# Fitting an antibody to a charged and greasy helical surface

How can one binder suit a surface where hydrophobic side chains sit among charged ones? Burying carbon is favorable, but burying a charge usually costs energy unless a polar partner replaces the lost water. A largely helical site on a bacterial DUF2007 domain-containing protein poses this problem for an antibody Fv.

Target sequence: MAFSLFRVKYVPVYTAFDVNRAWIVQEKLLCNGIKASIEVESCTQADLCASKASYSVCVPGNKANKAKELLDK

Starting design: VH: EVQLLESGGGLVQPGGSLRLSCAASGFTFSKSSMSWVRQAPGKGLEWVSTIGAYGSGPYDAESVKGRFTISRDNSKNTLYLQMNSLRAEDTAVYYCAKHKIVDLDYGLAMYFDPWGQGTLVTVSS VL: QSALTQPRSVSGSPGQSVTISCTGTRSDIIGNSYVSWYQQHPGKAPKVIIYDDSYRPSGVPDRFSGSKSGNTASLTISGLQAEDEADYYCSANEFPRFLFGGGTKVTVL

Modelled complex:
Amino acid sequence: MAFSLFRVKYVPVYTAFDVNRAWIVQEKLLCNGIKASIEVESCTQADLCASKASYSVCVPGNKANKAKELLDK
Amino acid sequence: EVQLLESGGGLVQPGGSLRLSCAASGFTFSKSSMSWVRQAPGKGLEWVSTIGAYGSGPYDAESVKGRFTISRDNSKNTLYLQMNSLRAEDTAVYYCAKHKIVDLDYGLAMYFDPWGQGTLVTVSS
Amino acid sequence: QSALTQPRSVSGSPGQSVTISCTGTRSDIIGNSYVSWYQQHPGKAPKVIIYDDSYRPSGVPDRFSGSKSGNTASLTISGLQAEDEADYYCSANEFPRFLFGGGTKVTVL
């Protein structure tokens, strides 16, 4: 079965501890026609991060280079 | 020139329904996130609802969740707010606002620019 | 009611400076957000005058300045002019919500 031939994995192109910055980055990518989601990674163990979560803006892997170019200005 | 024009306000009884429209021009509407913000007479601004470009959102304020539905028709460059089960406290001027994103040296900023001139909704017996 | 607290009113004479504070009701609201300020003349739509704590959009006079320290943001209007008489609202983002202060009326004496 060739199920994986048509799937595009989402990959992170921006990560922050501030969800409001991640939100604005997602908006910029969406406004430029790049689908984008925010993935949350909770601090679960000995990250020594005082329980801060991280927020990654993820895009389809085939759009990752274009997304990074838009974010680098 | 970017322009936003709200319409559809009026007098409605409690429990009634009303649909607001916001006609947009001067920018690529389908690529912009949009919000409704309201202002009760003599009071401050209150965010109501946001709909994003390309499937982001919608997000609603708790005070209107389940009663109001934001939507958009990109072929008509129009933003909508369907308001159901209206209450006296929903009486306000309703503004549509465009999200503006600007590049800064260290990141991105987002704010409302421009705003429409608003449309008045009065919920009264 | 509002998650952002502003004074109800401030006043000054022409040429003076006034400062409007905006403080979060929780200690992390302003410090973890990016503050915008909106000016609203009577009967008109709001207009952005400061974004991202301290930046001015093109066309906003440089007598308007913004700053942030801890959980308090400030808008300062120096060289106060009659046309600055308006209501001023701070705004902060708390994903997915947008928060507004209760507004401050600036009166030019």

All structures and outcomes here come from computation, with nothing measured. H: and L: mark the antibody's heavy and light chains, each numbered sequentially, and residues without a prefix are the target's. Each design modifies the running best, initially the starting design.

## 1. L:Ser33Asn

Problem: What does an amide offer in CDR-L1, through L:Ser33Asn?

Solution: Predicted affinity stays about the same. L:Asn33 hydrogen-bonds to Asn20, where serine has no stable contact. However, L:Asn32 loses its backbone bond to Asn20 and L:Tyr34 releases Asp18, so gains and losses may cancel.

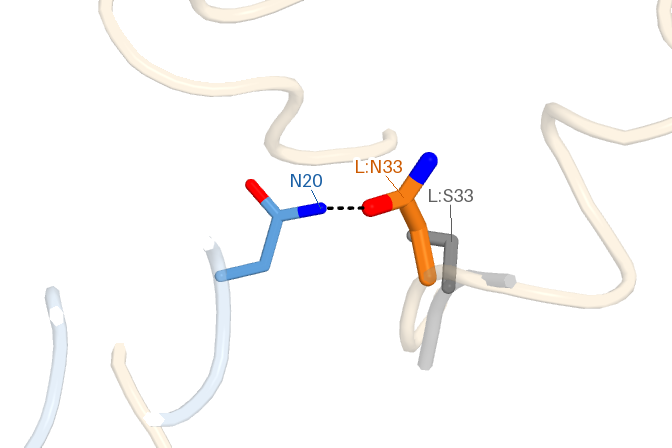
L:Ser33Asn beside Asn20, with the old side chain gray, the new one orange and the target blue. In every panel, a dashed line is a polar contact in that particular model; the description keeps to bonds found in a majority of the models.

## 2. L:Arg97Lys

Problem: Does exchanging positive side chains in CDR-L3, with L:Arg97Lys, matter?

Solution: The change is predicted to be harmless, without benefit. Arginine only grazes Trp23 and lysine makes no lasting contact, so little seems at stake.

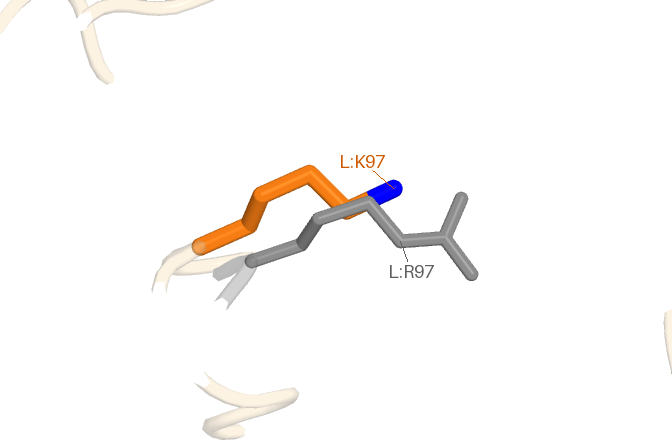
L:Arg97Lys, with no target residue near enough to draw.

## 3. H:Tyr54Phe

Problem: What happens when H:Tyr54Phe removes a hydroxyl from CDR-H2?

Solution: Predicted affinity holds steady. Both rings rest against Leu30 and Gly33, suggesting that the hydroxyl is dispensable. The starting design remains the running best.

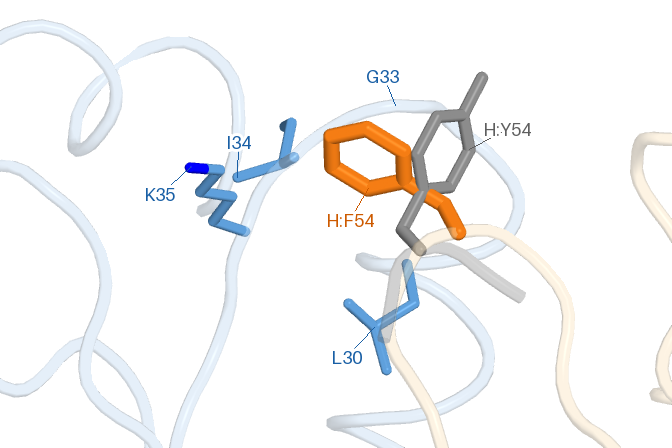
H:Tyr54Phe near Leu30, Gly33, Ile34 and Lys35.

## 4. H:Tyr54Gly and L:Asn93Ile

Problem: What if H:Tyr54Gly removes that whole side chain while L:Asn93Ile makes CDR-L3 greasier?

Solution: Predicted affinity increases, and both changes enter the running best. L:Ile93 keeps the backbone hydrogen bond to Asn20 and adds packing against Asn20 and Trp23, whose broad ring suits a hydrocarbon neighbor.

H:Gly54 merely brushes Leu30, while nearby H:Ser56 gains a hydrogen bond to Glu27 and H:Met110 loses contact with Trp23. Either change, or both, could explain the gain.

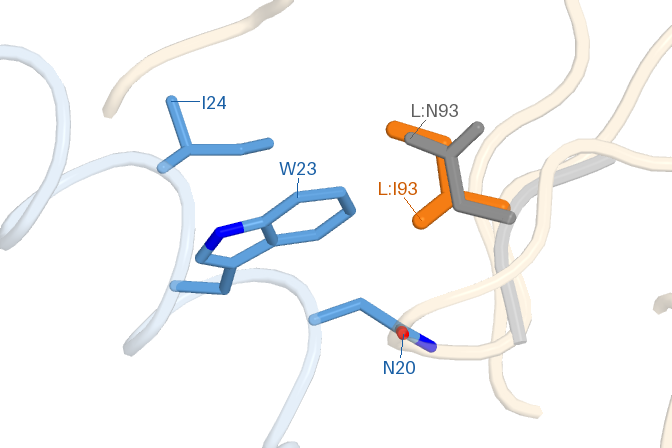
L:Asn93Ile with Asn20, Trp23 and Ile24.

## 5. H:Ile101Asp

Problem: How does a negative charge fare in CDR-H3, through H:Ile101Asp?

Solution: It is predicted to be very harmful. Isoleucine lies against Ile24, Glu27 and Lys28, whereas the aspartate design cannot be placed reliably on the target. Although Lys28 could offer a salt bridge, lost nonpolar packing and repulsion from Glu27 plausibly dominate.

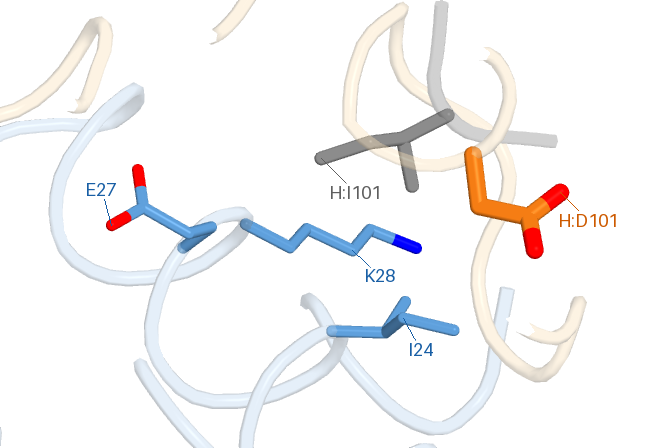
H:Ile101Asp with Ile24, Glu27 and Lys28.

## 6. L:Tyr34Gln

Problem: What follows when L:Tyr34Gln trades a CDR-L1 ring for a flexible amide?

Solution: Predicted affinity hardly moves. Tyrosine touches and hydrogen-bonds to Asp18 and Arg21; glutamine keeps only packing against Arg21, while H:Met110 regains Trp23. Those hydrogen bonds may be worth little more than bonds to water.

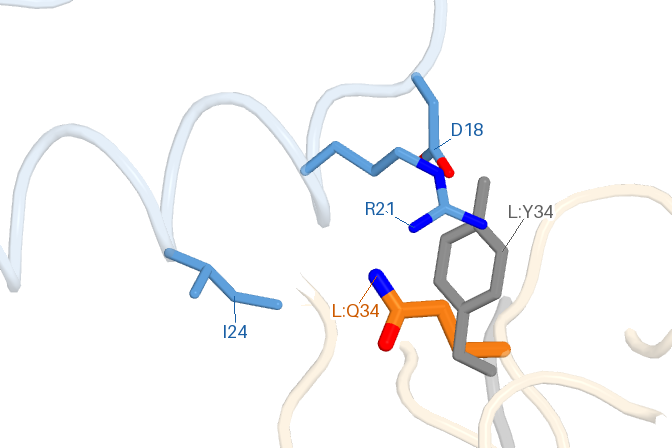
L:Tyr34Gln near Asp18, Arg21 and Ile24.

## 7. H:Gly54Tyr and H:Ile101Pro

Problem: What comes of restoring the CDR-H2 ring with H:Gly54Tyr, alongside H:Ile101Pro in CDR-H3?

Solution: Predicted affinity decreases sharply. No trustworthy complex emerges, so the new contacts are unknown. Since the starting design accommodates H:Tyr54, proline is the likelier cause: it restricts the backbone and may disrupt the fit against Ile24, Glu27 and Lys28. The paired changes leave this unproven.

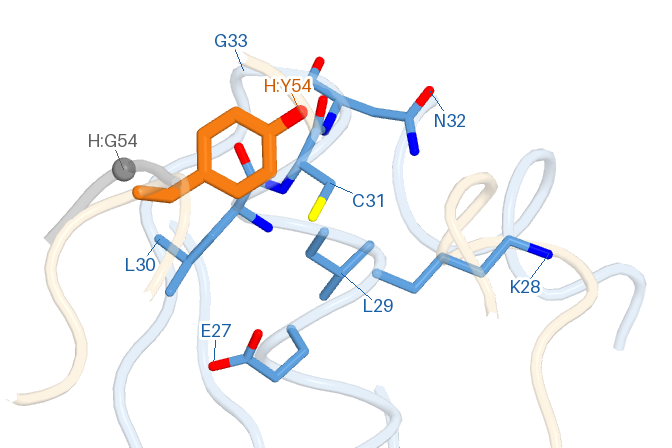
H:Gly54Tyr laid onto the earlier design's pose, beside the target stretch from Glu27 to Gly33.

## 8. H:Ser33Leu

Problem: What does H:Ser33Leu do by replacing a small polar CDR-H1 residue with a larger hydrophobic one?

Solution: Predicted affinity increases greatly, making this the running best. Serine's hydrogen bond to Glu27 gives way to leucine packing against the same residue, and H:Tyr59 and H:Met110 both gain contact with Trp23.

Glutamate has a carbon stem beneath its charged tip. Covering that stem, together with closer packing around Trp23, probably outweighs the lost bond.

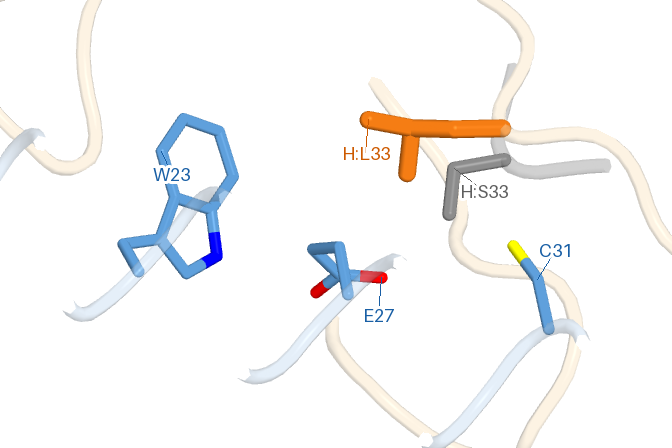
H:Ser33Leu with Trp23, Glu27 and Cys31.

## 9. H:Ile101Val and L:Ile93Gln

Problem: How does a shorter CDR-H3 side chain, H:Ile101Val, combine with a polar one in CDR-L3, L:Ile93Gln?

Solution: The pair is predicted to be strongly harmful. Valine retains Ile24 but loses Glu27 and Lys28. H:Lys31 and H:Ala53 also leave Cys31, although H:Ala53 gains a backbone hydrogen bond to Glu27. L:Gln93 preserves the contacts with Asn20 and Trp23, which points toward valine as the cause, but burying glutamine's amide could also be costly.

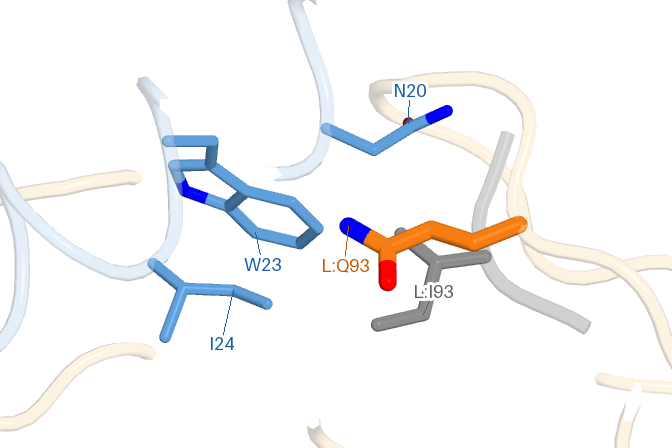
L:Ile93Gln with Asn20, Trp23 and Ile24.

## 10. H:Ala109Phe

Problem: What does extra bulk in CDR-H3 bring, through H:Ala109Phe?

Solution: Predicted affinity decreases. Alanine and phenylalanine both just skim Arg21 and Ile24, so the ring adds no real packing. The contacts do not explain the loss.

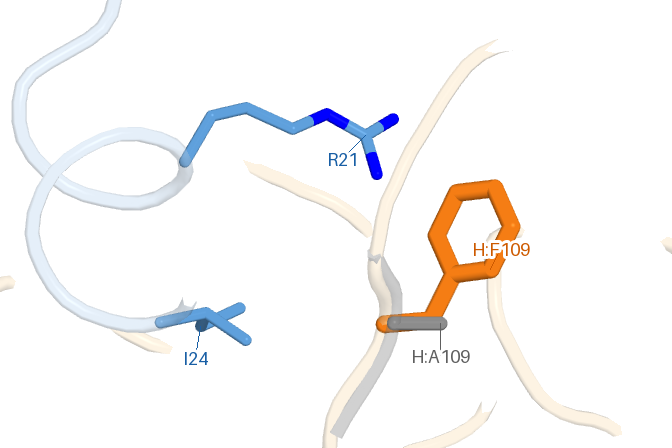
H:Ala109Phe near Arg21 and Ile24.

## 11. H:Ala53Phe

Problem: How does the same substitution, H:Ala53Phe, fare in CDR-H2?

Solution: This change is predicted to be harmful. Either residue sits against Cys31, with no new partner for the ring. Crowding is possible, though the contacts give no clear reason.

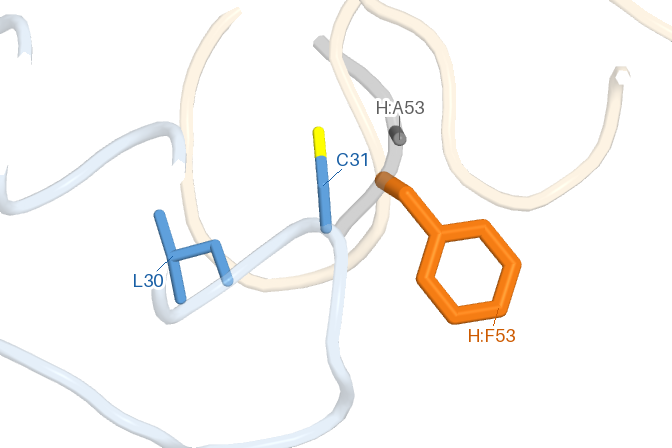
H:Ala53Phe beside Leu30 and Cys31.

## 12. H:Leu108Phe and L:Pro96Lys

Problem: What results from an aromatic ring in CDR-H3, H:Leu108Phe, together with L:Pro96Lys in CDR-L3?

Solution: The combination is predicted to be helpful and becomes the running best. H:Phe108 keeps leucine's backbone hydrogen bond to Arg21 and its contacts with Val25 and Lys28, while exchanging Ile24 for Leu71. L:Lys96 lies against Trp23, where proline has no consistent contact.

Elsewhere, H:Leu33 reaches Cys31, H:Tyr59 hydrogen-bonds to Glu27 and L:Ile93 meets Ile24. Broader hydrophobic coverage may explain the gain, but neither change can take sole credit.

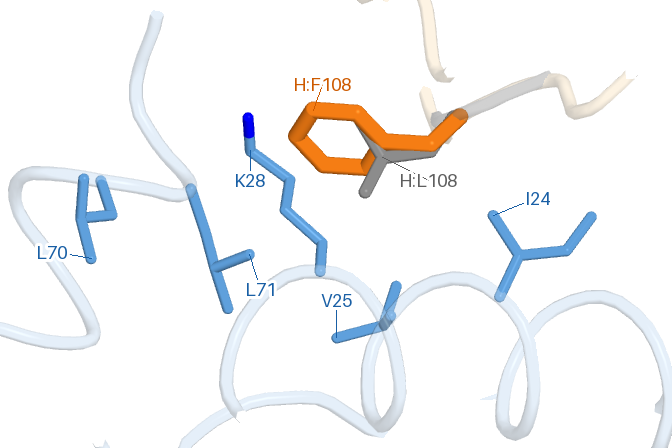
H:Leu108Phe among Ile24, Val25, Lys28, Leu70 and Leu71.

## 13. L:Ser33Gly and L:Phe95Tyr

Problem: What if L:Ser33Gly trims CDR-L1 while L:Phe95Tyr adds a hydroxyl to CDR-L3?

Solution: Predicted affinity is essentially unchanged. Tyrosine reproduces phenylalanine's contacts with Val19 and Trp23 and its backbone bond to Asn20. Glycine, like serine, only grazes Asn20, and a new contact between L:Asn32 and Asp18 brings no evident advantage.

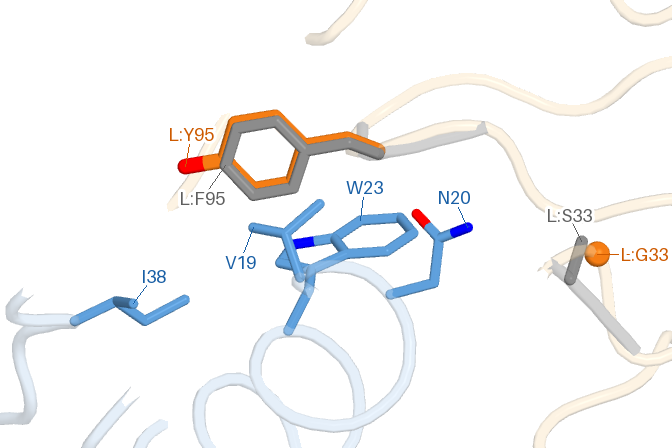
L:Phe95Tyr and L:Ser33Gly with Val19, Asn20, Trp23 and Ile38.

## 14. L:Tyr34Pro and L:Phe95Arg

Problem: What is the effect of replacing two light-chain aromatics, through L:Tyr34Pro and L:Phe95Arg?

Solution: Together they are predicted to be harmless, though no better. Proline keeps contact with Arg21 but gives up Asp18 and Asn20. Arginine retains the backbone bond to Asn20 while losing Val19 and Trp23, and H:Phe108 picks up Tyr14. Neither replaced ring appears essential.

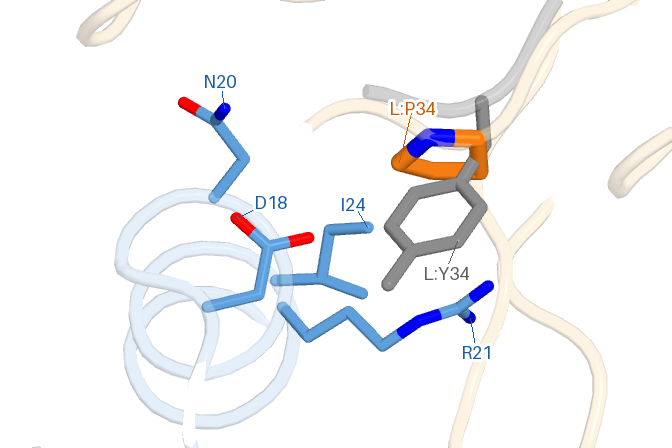
L:Tyr34Pro near Asp18, Asn20, Arg21 and Ile24.

## 15. H:Leu104Asp and L:Phe95Gln

Problem: How do polar replacements in both CDR3 loops, H:Leu104Asp and L:Phe95Gln, play out?

Solution: Predicted affinity stays level. H:Leu104 only brushes Arg21, and aspartate finds no stable partner. L:Gln95 loses the ring's packing and the backbone bond, remaining just within reach of Asn20. L:Tyr34 shifts its packing from Asp18 to Ile24, which L:Ile93 releases. Both changed positions seem peripheral.

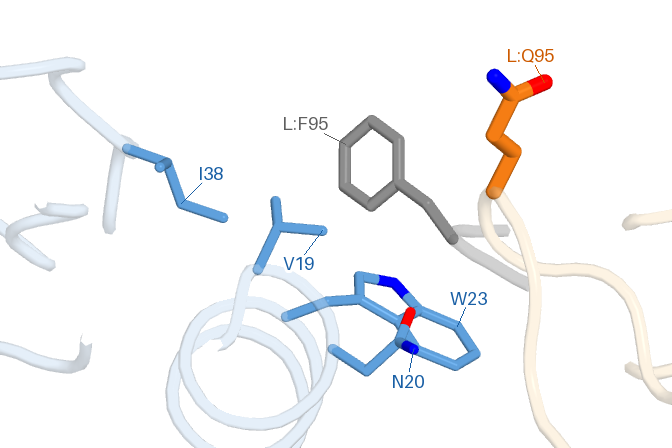
L:Phe95Gln with Val19, Asn20, Trp23 and Ile38.

## 16. L:Ser33Gly and L:Tyr34Thr

Problem: What happens when L:Ser33Gly and L:Tyr34Thr shrink neighboring CDR-L1 residues?

Solution: No appreciable shift in affinity is predicted, so the running best stands. Threonine loses tyrosine's hold on Asp18 and Asn20 and scarcely meets Arg21. Glycine skims Asp18 and Asn20, while H:Ile101 gains contact with Ile24. Again, these CDR-L1 side chains appear to contribute little.

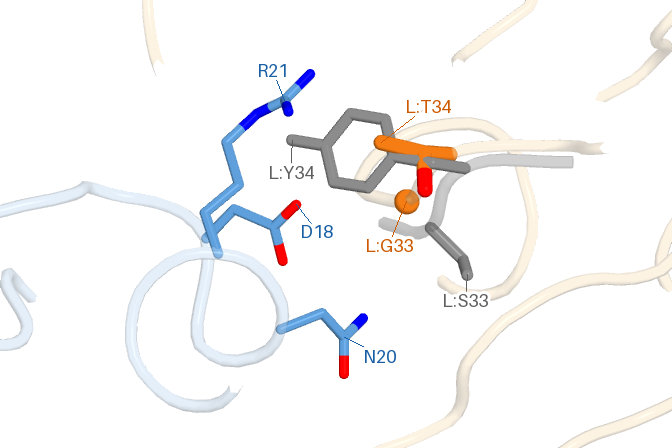
L:Tyr34Thr and L:Ser33Gly near Asp18, Asn20 and Arg21.

## What this target wants

Design 12 is the best overall, with a confidently modelled interface and much higher predicted affinity than the start. It carries H:Ser33Leu, H:Tyr54Gly, H:Leu108Phe, L:Asn93Ile and L:Pro96Lys.

Final design: VH: EVQLLESGGGLVQPGGSLRLSCAASGFTFSKSLMSWVRQAPGKGLEWVSTIGAGGSGPYDAESVKGRFTISRDNSKNTLYLQMNSLRAEDTAVYYCAKHKIVDLDYGFAMYFDPWGQGTLVTVSS VL: QSALTQPRSVSGSPGQSVTISCTGTRSDIIGNSYVSWYQQHPGKAPKVIIYDDSYRPSGVPDRFSGSKSGNTASLTISGLQAEDEADYYCSAIEFKRFLFGGGTKVTVL

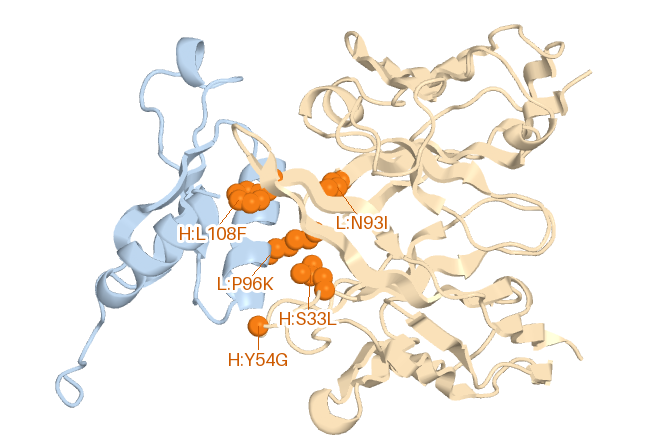
The final complex, with the target pale blue, the antibody pale orange and side chains that differ from the start as orange spheres.

The predictions favor nonpolar packing along the helix from Trp23 to Cys31, including against charged Glu27 and Lys28. The clearest support is for the branched aliphatic side chains H:Leu33 and H:Ile101. H:Phe108 reaching Val25 and Leu71, and L:Ile93 and L:Lys96 against Trp23, fit this pattern, although they, like H:Gly54, are supported only within paired changes.

Polar partners accompany this packing in the favored model: H:Ser56 and H:Tyr59 hydrogen-bond to Glu27, L:Asp52 forms a salt bridge with Arg21, and light-chain loops make backbone bonds to Asn20. L:Ser33, L:Tyr34 and L:Phe95 tolerate varied replacements, so a visible contact need not be an important one.

The predictions argue against replacing H:Ala53 or H:Ala109 with a bulky ring and against aspartate in place of H:Ile101, where proline and even valine are also suspect. Overall, they favor covering the helix with well-fitting hydrocarbon while leaving its charged tips access to water or polar partners.